How can a small protein grip a site where aromatic and aliphatic side chains lie largely on loops, interspersed with polar backbone groups? It has to cover the greasy surface without leaving those groups stranded away from water. The target posing this problem is a flagellar biosynthesis protein from Alphaproteobacteria.

Target sequence: MKTKKLLKNFALMSILIFMTGCALSRSVVPVEISEAAVNPVNGIDVKIVSVTDKRIFQVDPKTPNIPSISESEANTDAIRARAIARKRNGYGAALGDVLLPEGQSVASVMERSLSNSFRLAGFRVLKPADPNYETAKPIKVDLIKFWSWIEWGFVELKVHNKSEIRLQGPVASLENGKTISNEHIGSHAAVFESDWQDSASLGIAGLSEKVTQELQK

Starting minibinder, 88 residues: SSLLNVEIEVELDPDRGRLYPSARFEVDEEDEFVRNARRLAGRVARLVARFNRTRDPRERDLIIDQLAYHFREFERAKREARRARARR

In silico complex, binder last:
Amino acid sequence: MKTKKLLKNFALMSILIFMTGCALSRSVVPVEISEAAVNPVNGIDVKIVSVTDKRIFQVDPKTPNIPSISESEANTDAIRARAIARKRNGYGAALGDVLLPEGQSVASVMERSLSNSFRLAGFRVLKPADPNYETAKPIKVDLIKFWSWIEWGFVELKVHNKSEIRLQGPVASLENGKTISNEHIGSHAAVFESDWQDSASLGIAGLSEKVTQELQK
Amino acid sequence: SSLLNVEIEVELDPDRGRLYPSARFEVDEEDEFVRNARRLAGRVARLVARFNRTRDPRERDLIIDQLAYHFREFERAKREARRARARR
Repeated sequence: MKTKKLLKNFALMSILIFMTGCALSRSVVPVEISEAAVNPVNGIDVKIVSVTDKRIFQVDPKTPNIPSISESEANTDAIRARAIARKRNGYGAALGDVLLPEGQSVASVMERSLSNSFRLAGFRVLKPADPNYETAKPIKVDLIKFWSWIEWGFVELKVHNKSEIRLQGPVASLENGKTISNEHIGSHAAVFESDWQDSASLGIAGLSEKVTQELQK
Repeated sequence: SSLLNVEIEVELDPDRGRLYPSARFEVDEEDEFVRNARRLAGRVARLVARFNRTRDPRERDLIIDQLAYHFREFERAKREARRARARR
């Protein structure tokens, strides 16, 4: 025997659901970067000596595209380094931070992704343990922006990821510094934890593709 | 000259813990509101399908909160569309 009940009219259900809405806790989502398996072809060794996180966080920003994290939980440099988004409802109220797991930071994920950009552009990317690391050309990276946020619409939610980096080093067009930026937009009916993961991953991939293109000019 | 009867609803079967979407469109023209409401009905149906598949209570709560948002905005947009048609 099957039983169906119409429990609530549309207006009453909306009121009750809205009043039972609650803040979600922090979400932890990994961003994994696989090392590109390519042979270097241009005869130039590089090393990424730093990715410095220069993102500006605000307490209680007026717009969701400005990085922030909850003040009611641990708000340290280590937590900010892992932060990629803050969940918000359709009225702008914060519902919890979105962080990379311990052992990851936006800077470390960016370093791995940018190493692939150089590899795909024909460079050999050396690590400190590699022979001849000391003679590789040094690349410095400033992480200026990296943040995901929801744009709430009637029919769809758009998750934006915006990034901006400045690269400097004695290769290609980077000698005087080069600023590269990217934006990725995904459309959703609802935004689940995996959608925050996808936003960050696709945002970094798009930025890295632009870096490869810049290095191949 | 202004037929605009649009309803998007979700019913609960409490015995099975399942949701069932329904929509009704009785309209005399396809304006922007009606086109958006048709897209919303499809998104609601997909959210309901996901609610019924998932075992994750956090996902179920998120979907309920999201449905509440869509219904509230739908009713607001419907009131605006009715006002606009009344002014013609």

Every structure and binding effect described here is computed, and none is measured. Each variant is made from the current lead, initially the starting design, and compared with it. Residues belong to the binder unless marked as the target's.

Problem: What do E11->Q in strand 1, L40->S in helix 1 and F74->I in helix 2 do together?

Solution: The variant ranks lower. In the lead, E11 touches target L6, while L40 and F74 meet target F154. Shrinking both partners of that ring may strip away nonpolar cover, but the variant has no reliable placement to confirm this.

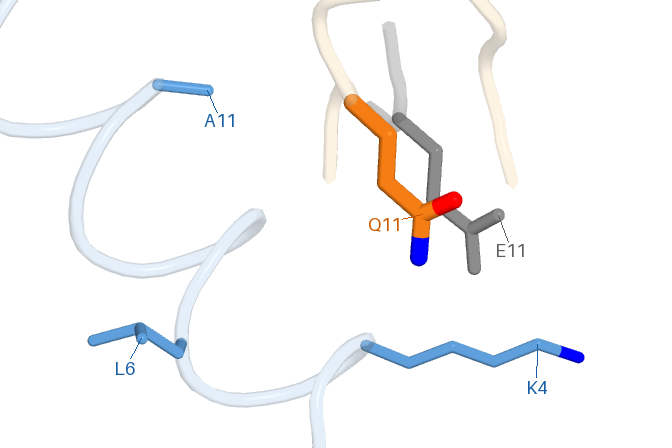
E11->Q, with the old side chain gray, the new one orange, and target K4, L6 and A11 blue. The close-ups each come from a single predicted structure, whose polar contacts are dashed; the description keeps to bonds found in a majority of the models.

Problem: How do R50->E in helix 1 and L62->R in helix 2 fare?

Solution: The pair is predicted to be harmful. Both original side chains rest against target F192. The new arrangement is uncertain, though a carboxylate and a charged replacement for leucine plausibly make poorer surroundings for that ring.

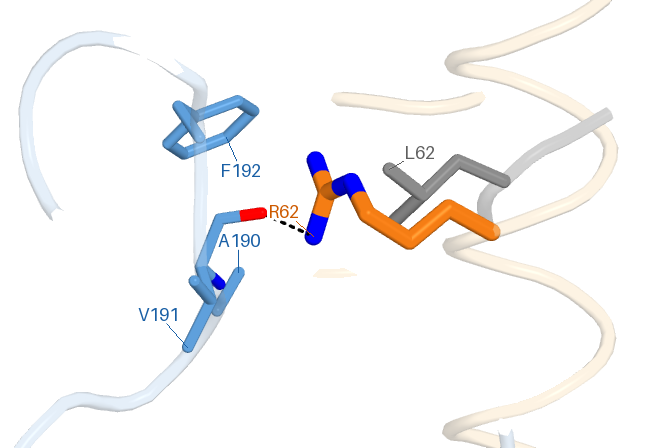
L62->R with target A190, V191 and F192.

Problem: Does D61->A in helix 2 matter?

Solution: It is predicted to be neutral and is not kept. D61 has no stable target partner, and alanine only grazes target T20. Elsewhere, E7 gains a salt bridge to target K8 while Q66 loses target L157.

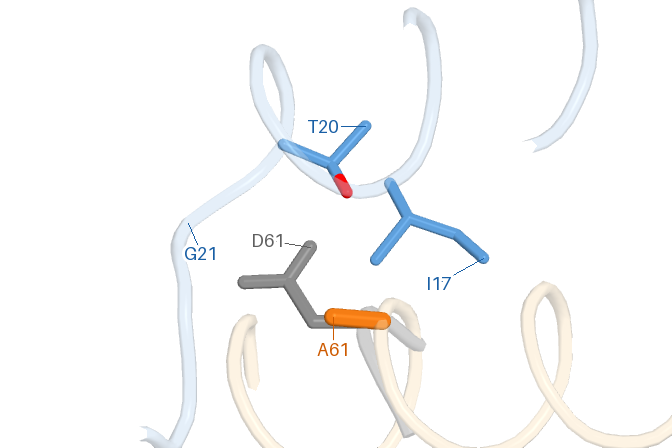
D61->A with target I17, T20 and G21.

Problem: What follows from R58->A and F71->A in helix 2?

Solution: The variant scores below the current lead. Alanines can reproduce neither R58's salt bridge to target E193 nor F71's aromatic contact with target F10 and M13. Either loss could matter, and the resulting complex is too uncertain to interpret.

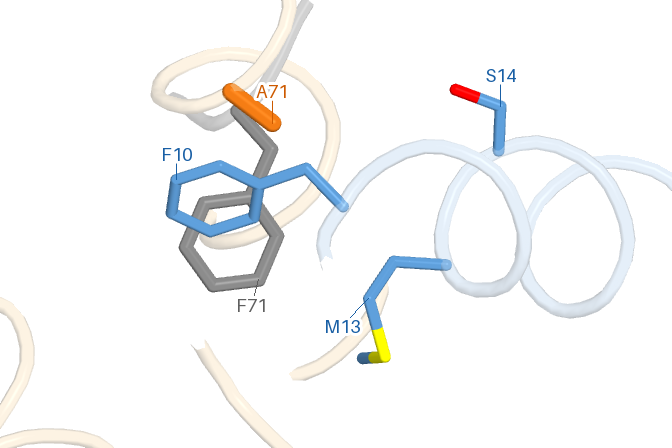
F71->A with target F10, M13 and S14.

Problem: What about V10->L in strand 1, combined with R50->H and L62->E?

Solution: These mutations are predicted to be deleterious. V10 has no regular partner, whereas R50 and L62 cover target F192. No dependable geometry emerges, but placing a charge beside that ring is again a possible cost.

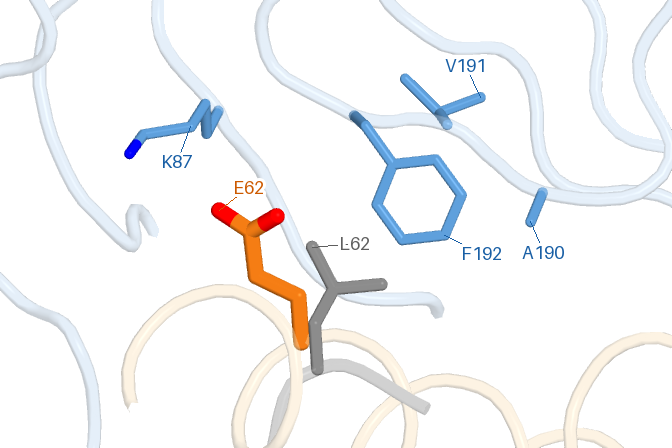
L62->E with target K87, A190, V191 and F192.

Problem: How does helix 2 respond to I63->L and E75->L?

Solution: The variant ranks lower. I63 lies against target F192, and E75 makes no lasting contact. Leucine's different branching might fit the ring less well, but without a trustworthy model of the complex, the cause remains open.

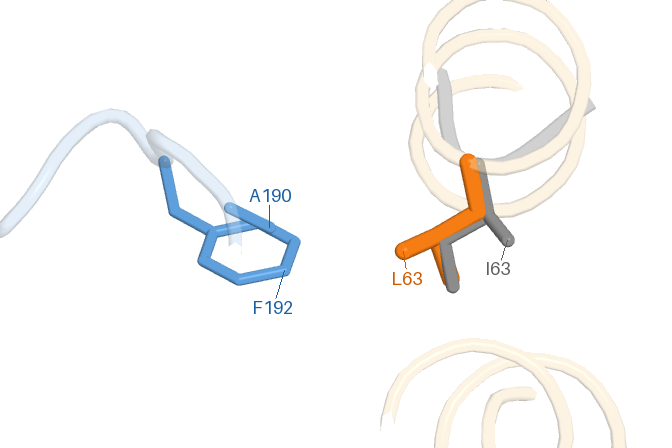
I63->L with target A190 and F192.

Problem: What happens with P14->Y in a loop, plus I64->Y and Y69->S in helix 2?

Solution: The combination is predicted to be harmful. P14 touches target K5 and I64 touches target I17. Y69 lies against target G90, W152 and G153, hydrogen bonding to the last one's backbone. Serine probably cannot span that surface, although the variant's placement is unresolved and no mutation is isolated.

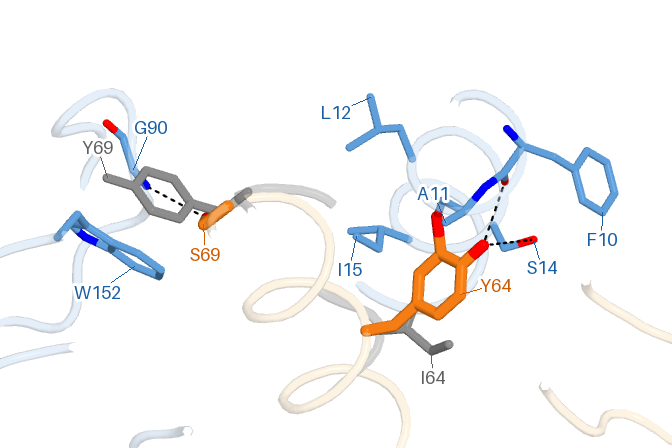
I64->Y and Y69->S with nearby target residues, including F10, I15, G90 and W152.

Problem: What is the effect of R43->N in helix 1 with E75->F?

Solution: The variant scores far above the starting design and becomes the current lead. R43 contacts target V155 and A189, forms a salt bridge with target E156, and hydrogen bonds to target S187 and the target V155 backbone. The shorter asparagine keeps just that backbone bond and the contact with target A189, and the binder shifts. Position 75 has no steady partner before or after. A compact amide may let the helix settle better, but the two mutations share the credit.

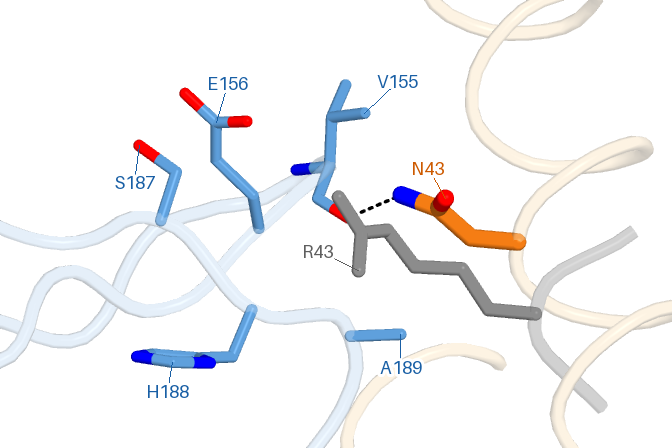
R43->N with target V155, E156, S187, H188 and A189.

Problem: Does A68->M in helix 2 change the ranking?

Solution: It is predicted to be harmless but brings no gain, so A68 stays. Although the binder moves, neither side chain consistently reaches the target.

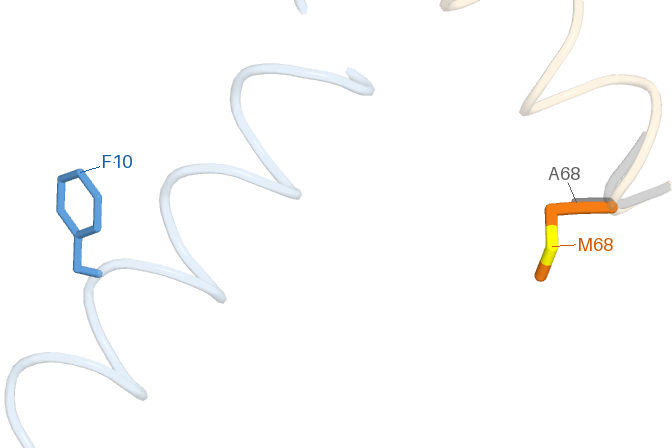
A68->M with target F10.

Problem: How do two methionines in helix 2, I63->M and A77->M, perform?

Solution: They rank far lower. Position 63 still meets target F192, and position 77 target F154. Q66 and Y69 gain bonds to the target backbone, while E59 loses target F192 and L47 trades target A189 for its neighbor. These mixed changes do not explain so large a drop.

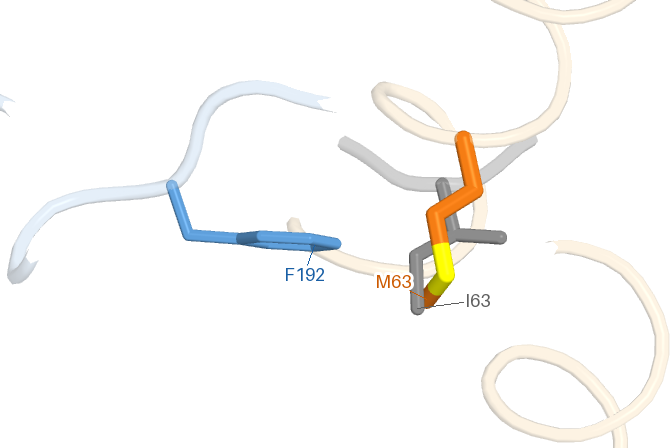
I63->M with target F192.

Problem: What does H70->R in helix 2 do alone?

Solution: It scores below the current lead. Histidine hydrogen bonds to the backbone of target F154 and A189. Arginine bonds to target V155 and A189 and touches target L157, but the binder shifts and Y69 loses its bond to target G153. Despite contacts gained elsewhere, the longer side chain may disturb the fit along this loop.

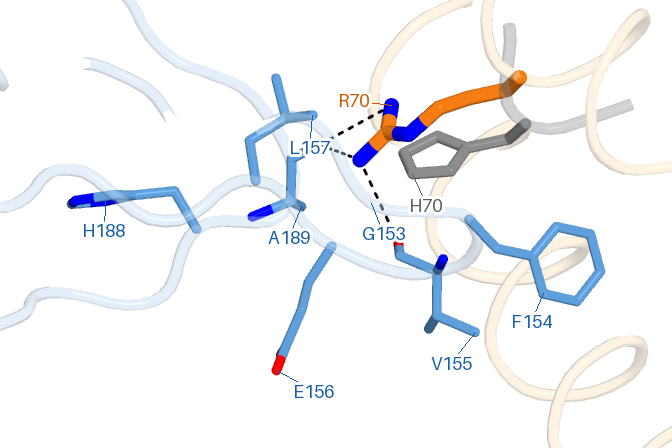
H70->R with target G153 through L157, H188 and A189.

Problem: What if H70->R comes with V10->W and F33->M?

Solution: The set is predicted to be strongly deleterious. In the lead, V10 lacks a steady partner, F33 only brushes target F154, and H70 bonds to the target backbone. The variant cannot be placed with confidence, so any extra cost of the added mutations is unexplained.

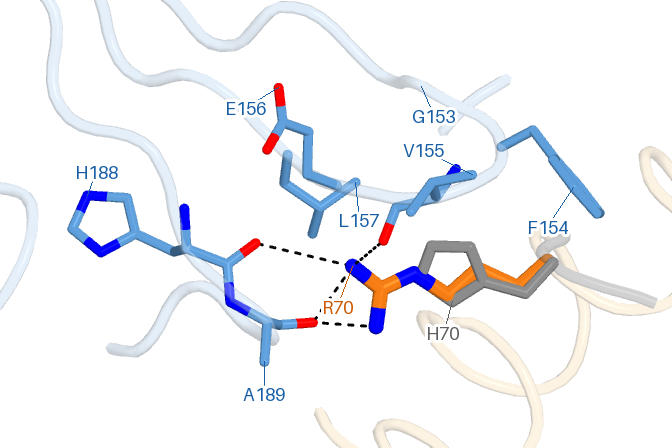
H70->R in the triple variant, with target G153 through L157, H188 and A189.

Problem: Where do L12->A in strand 1 and Y69->I and R72->K in helix 2 leave the design?

Solution: It scores far below the current lead. L12 touches target M13, whereas alanine only skims target L6. I69 keeps target G90 and W152 but loses both contact and hydrogen bond with target G153. K72 still lies against target Y91, without arginine's hydrogen bond. The lost polar links may matter, as may the smaller residue at 12.

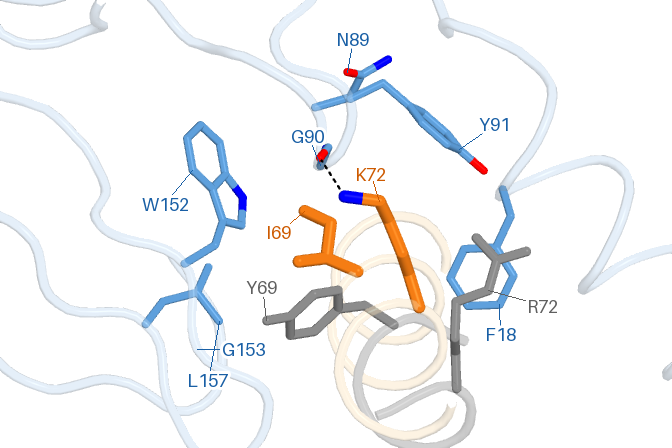
Y69->I and R72->K with target residues including G90, Y91, W152 and G153.

Problem: How does L62->W fare by itself?

Solution: It ranks far lower. Leucine sits against target V191 and F192. Tryptophan leaves that ring for target K87, R88, L95, I150 and W152, and adds a backbone bond to target V191. As the binder shifts, E59 loses target F192 and Q66 loses target L157. The bulky indole reaches more residues, apparently at the expense of the existing fit.

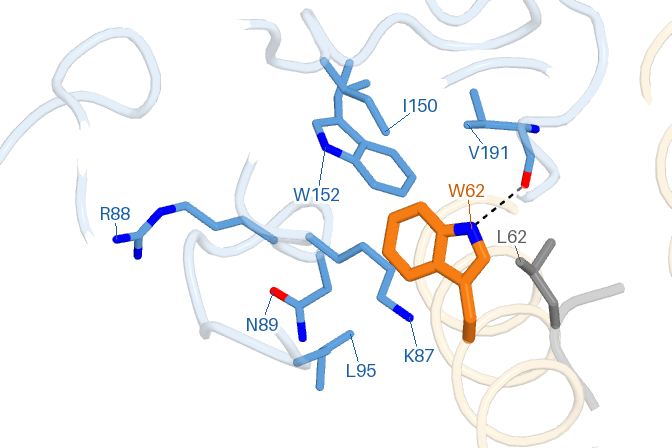
L62->W with target K87, R88, N89, L95, I150, W152 and V191.

Problem: What comes of Q66->Y in helix 2?

Solution: It is predicted to be beneficial, and this variant becomes the current lead. Tyrosine retains glutamine's contacts with target W152, L157 and A190, then adds contact and a backbone hydrogen bond with target V191. In the adjusted complex, L47 reaches target A190 and Y69 reaches target L157. A ring tipped with a hydroxyl seems well suited to a nonpolar patch edged by backbone.

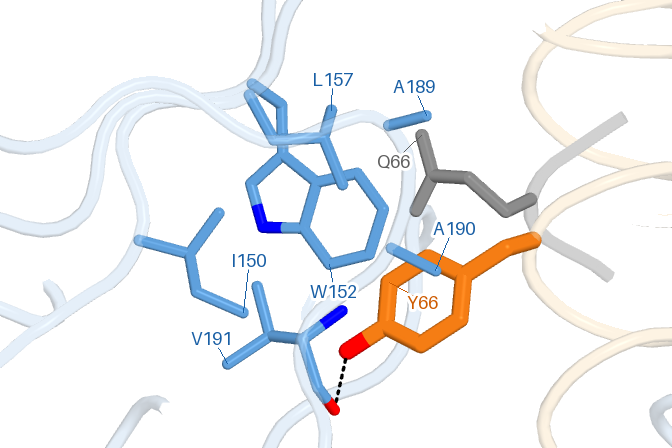
Q66->Y with target I150, W152, L157 and A189 through V191.

Problem: What is the joint effect of I64->A, F75->E and A77->R in helix 2?

Solution: The variant ranks higher and takes over as the current lead. Positions 64 and 75 have no steady contacts before or after, and R77, like alanine, touches target F154. The binder shifts, L40 moves from target F154 to target V155, and H70 loses its bond to target F154. Arginine may lie favorably against that ring, but its contribution is not isolated. The return to E75 shows that this lead can do without phenylalanine there.

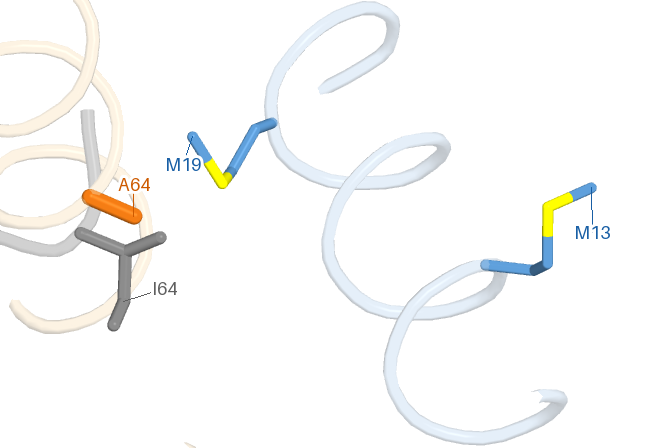
I64->A with target M13 and M19.

Problem: Does F33->Y in helix 1 make a difference?

Solution: It ranks about level and is not carried forward. Either ring meets target F154, and the hydroxyl adds no bond to the target. E9 gains target L6 and K8, while F74 loses target F154.

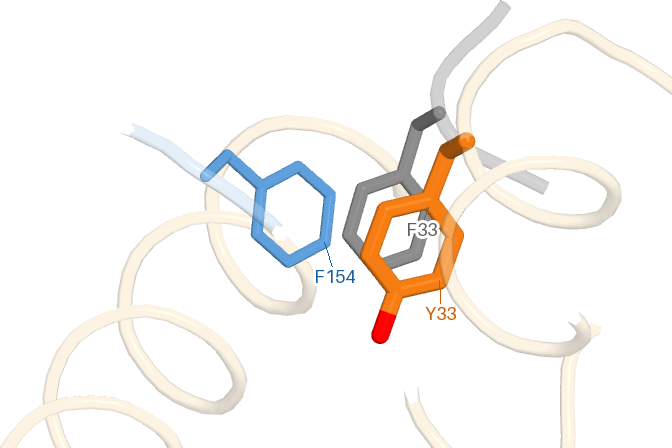
F33->Y with target F154.

Problem: What does F71->L do?

Solution: It is predicted to be neutral, so F71 stays. In this lead F71 has no stable partner, and leucine only grazes target M13. L12 and Y20 gain contacts with target L7 and L6 respectively, while E59 loses target F192.

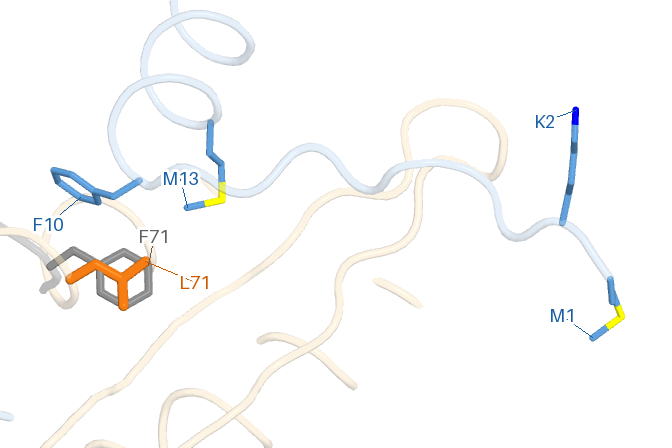
F71->L with target M1, K2, F10 and M13.

The best design overall carries R43->N, I64->A, Q66->Y and A77->R. It ranks far higher than the start, and its interface is predicted with confidence.

Final sequence: SSLLNVEIEVELDPDRGRLYPSARFEVDEEDEFVRNARRLAGNVARLVARFNRTRDPRERDLIADYLAYHFREFERRKREARRARARR

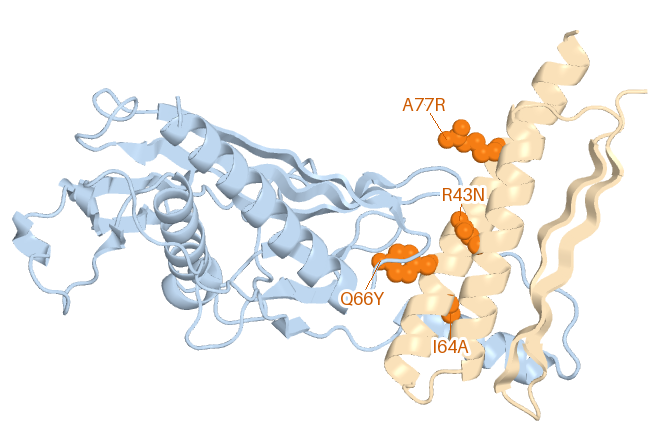
The final complex, with the target pale blue, the binder pale orange and side chains that differ from the start as orange spheres.

What, then, does this target want? The predictions favor two helices that cover its aromatic side chains while hydrogen bonding to its backbone. At the center, Y66 and Y69 lie against target W152 and L157 and bond to target V191 and G153 respectively. Compact polar residues, N43 and H70, bond to the backbone of target V155 and A189, and R72 both touches and bonds to target Y91. Single mutations support tyrosine over glutamine at 66, histidine over arginine at 70, and leucine over tryptophan at 62, while the other preferences rest on grouped mutations or modelled contacts.

Around that center, the favored design encloses target F192 with L62, I63, R50 and E59, and target F154 with F33, N36, E73, F74 and R77. L40 and L47 add aliphatic cover, and R39 pairs with target E156. The predictions argue against great bulk at 62 and arginine at 70. More tentatively, they disfavor charge at 62, replacing isoleucine at 63, and giving up tyrosine at 69.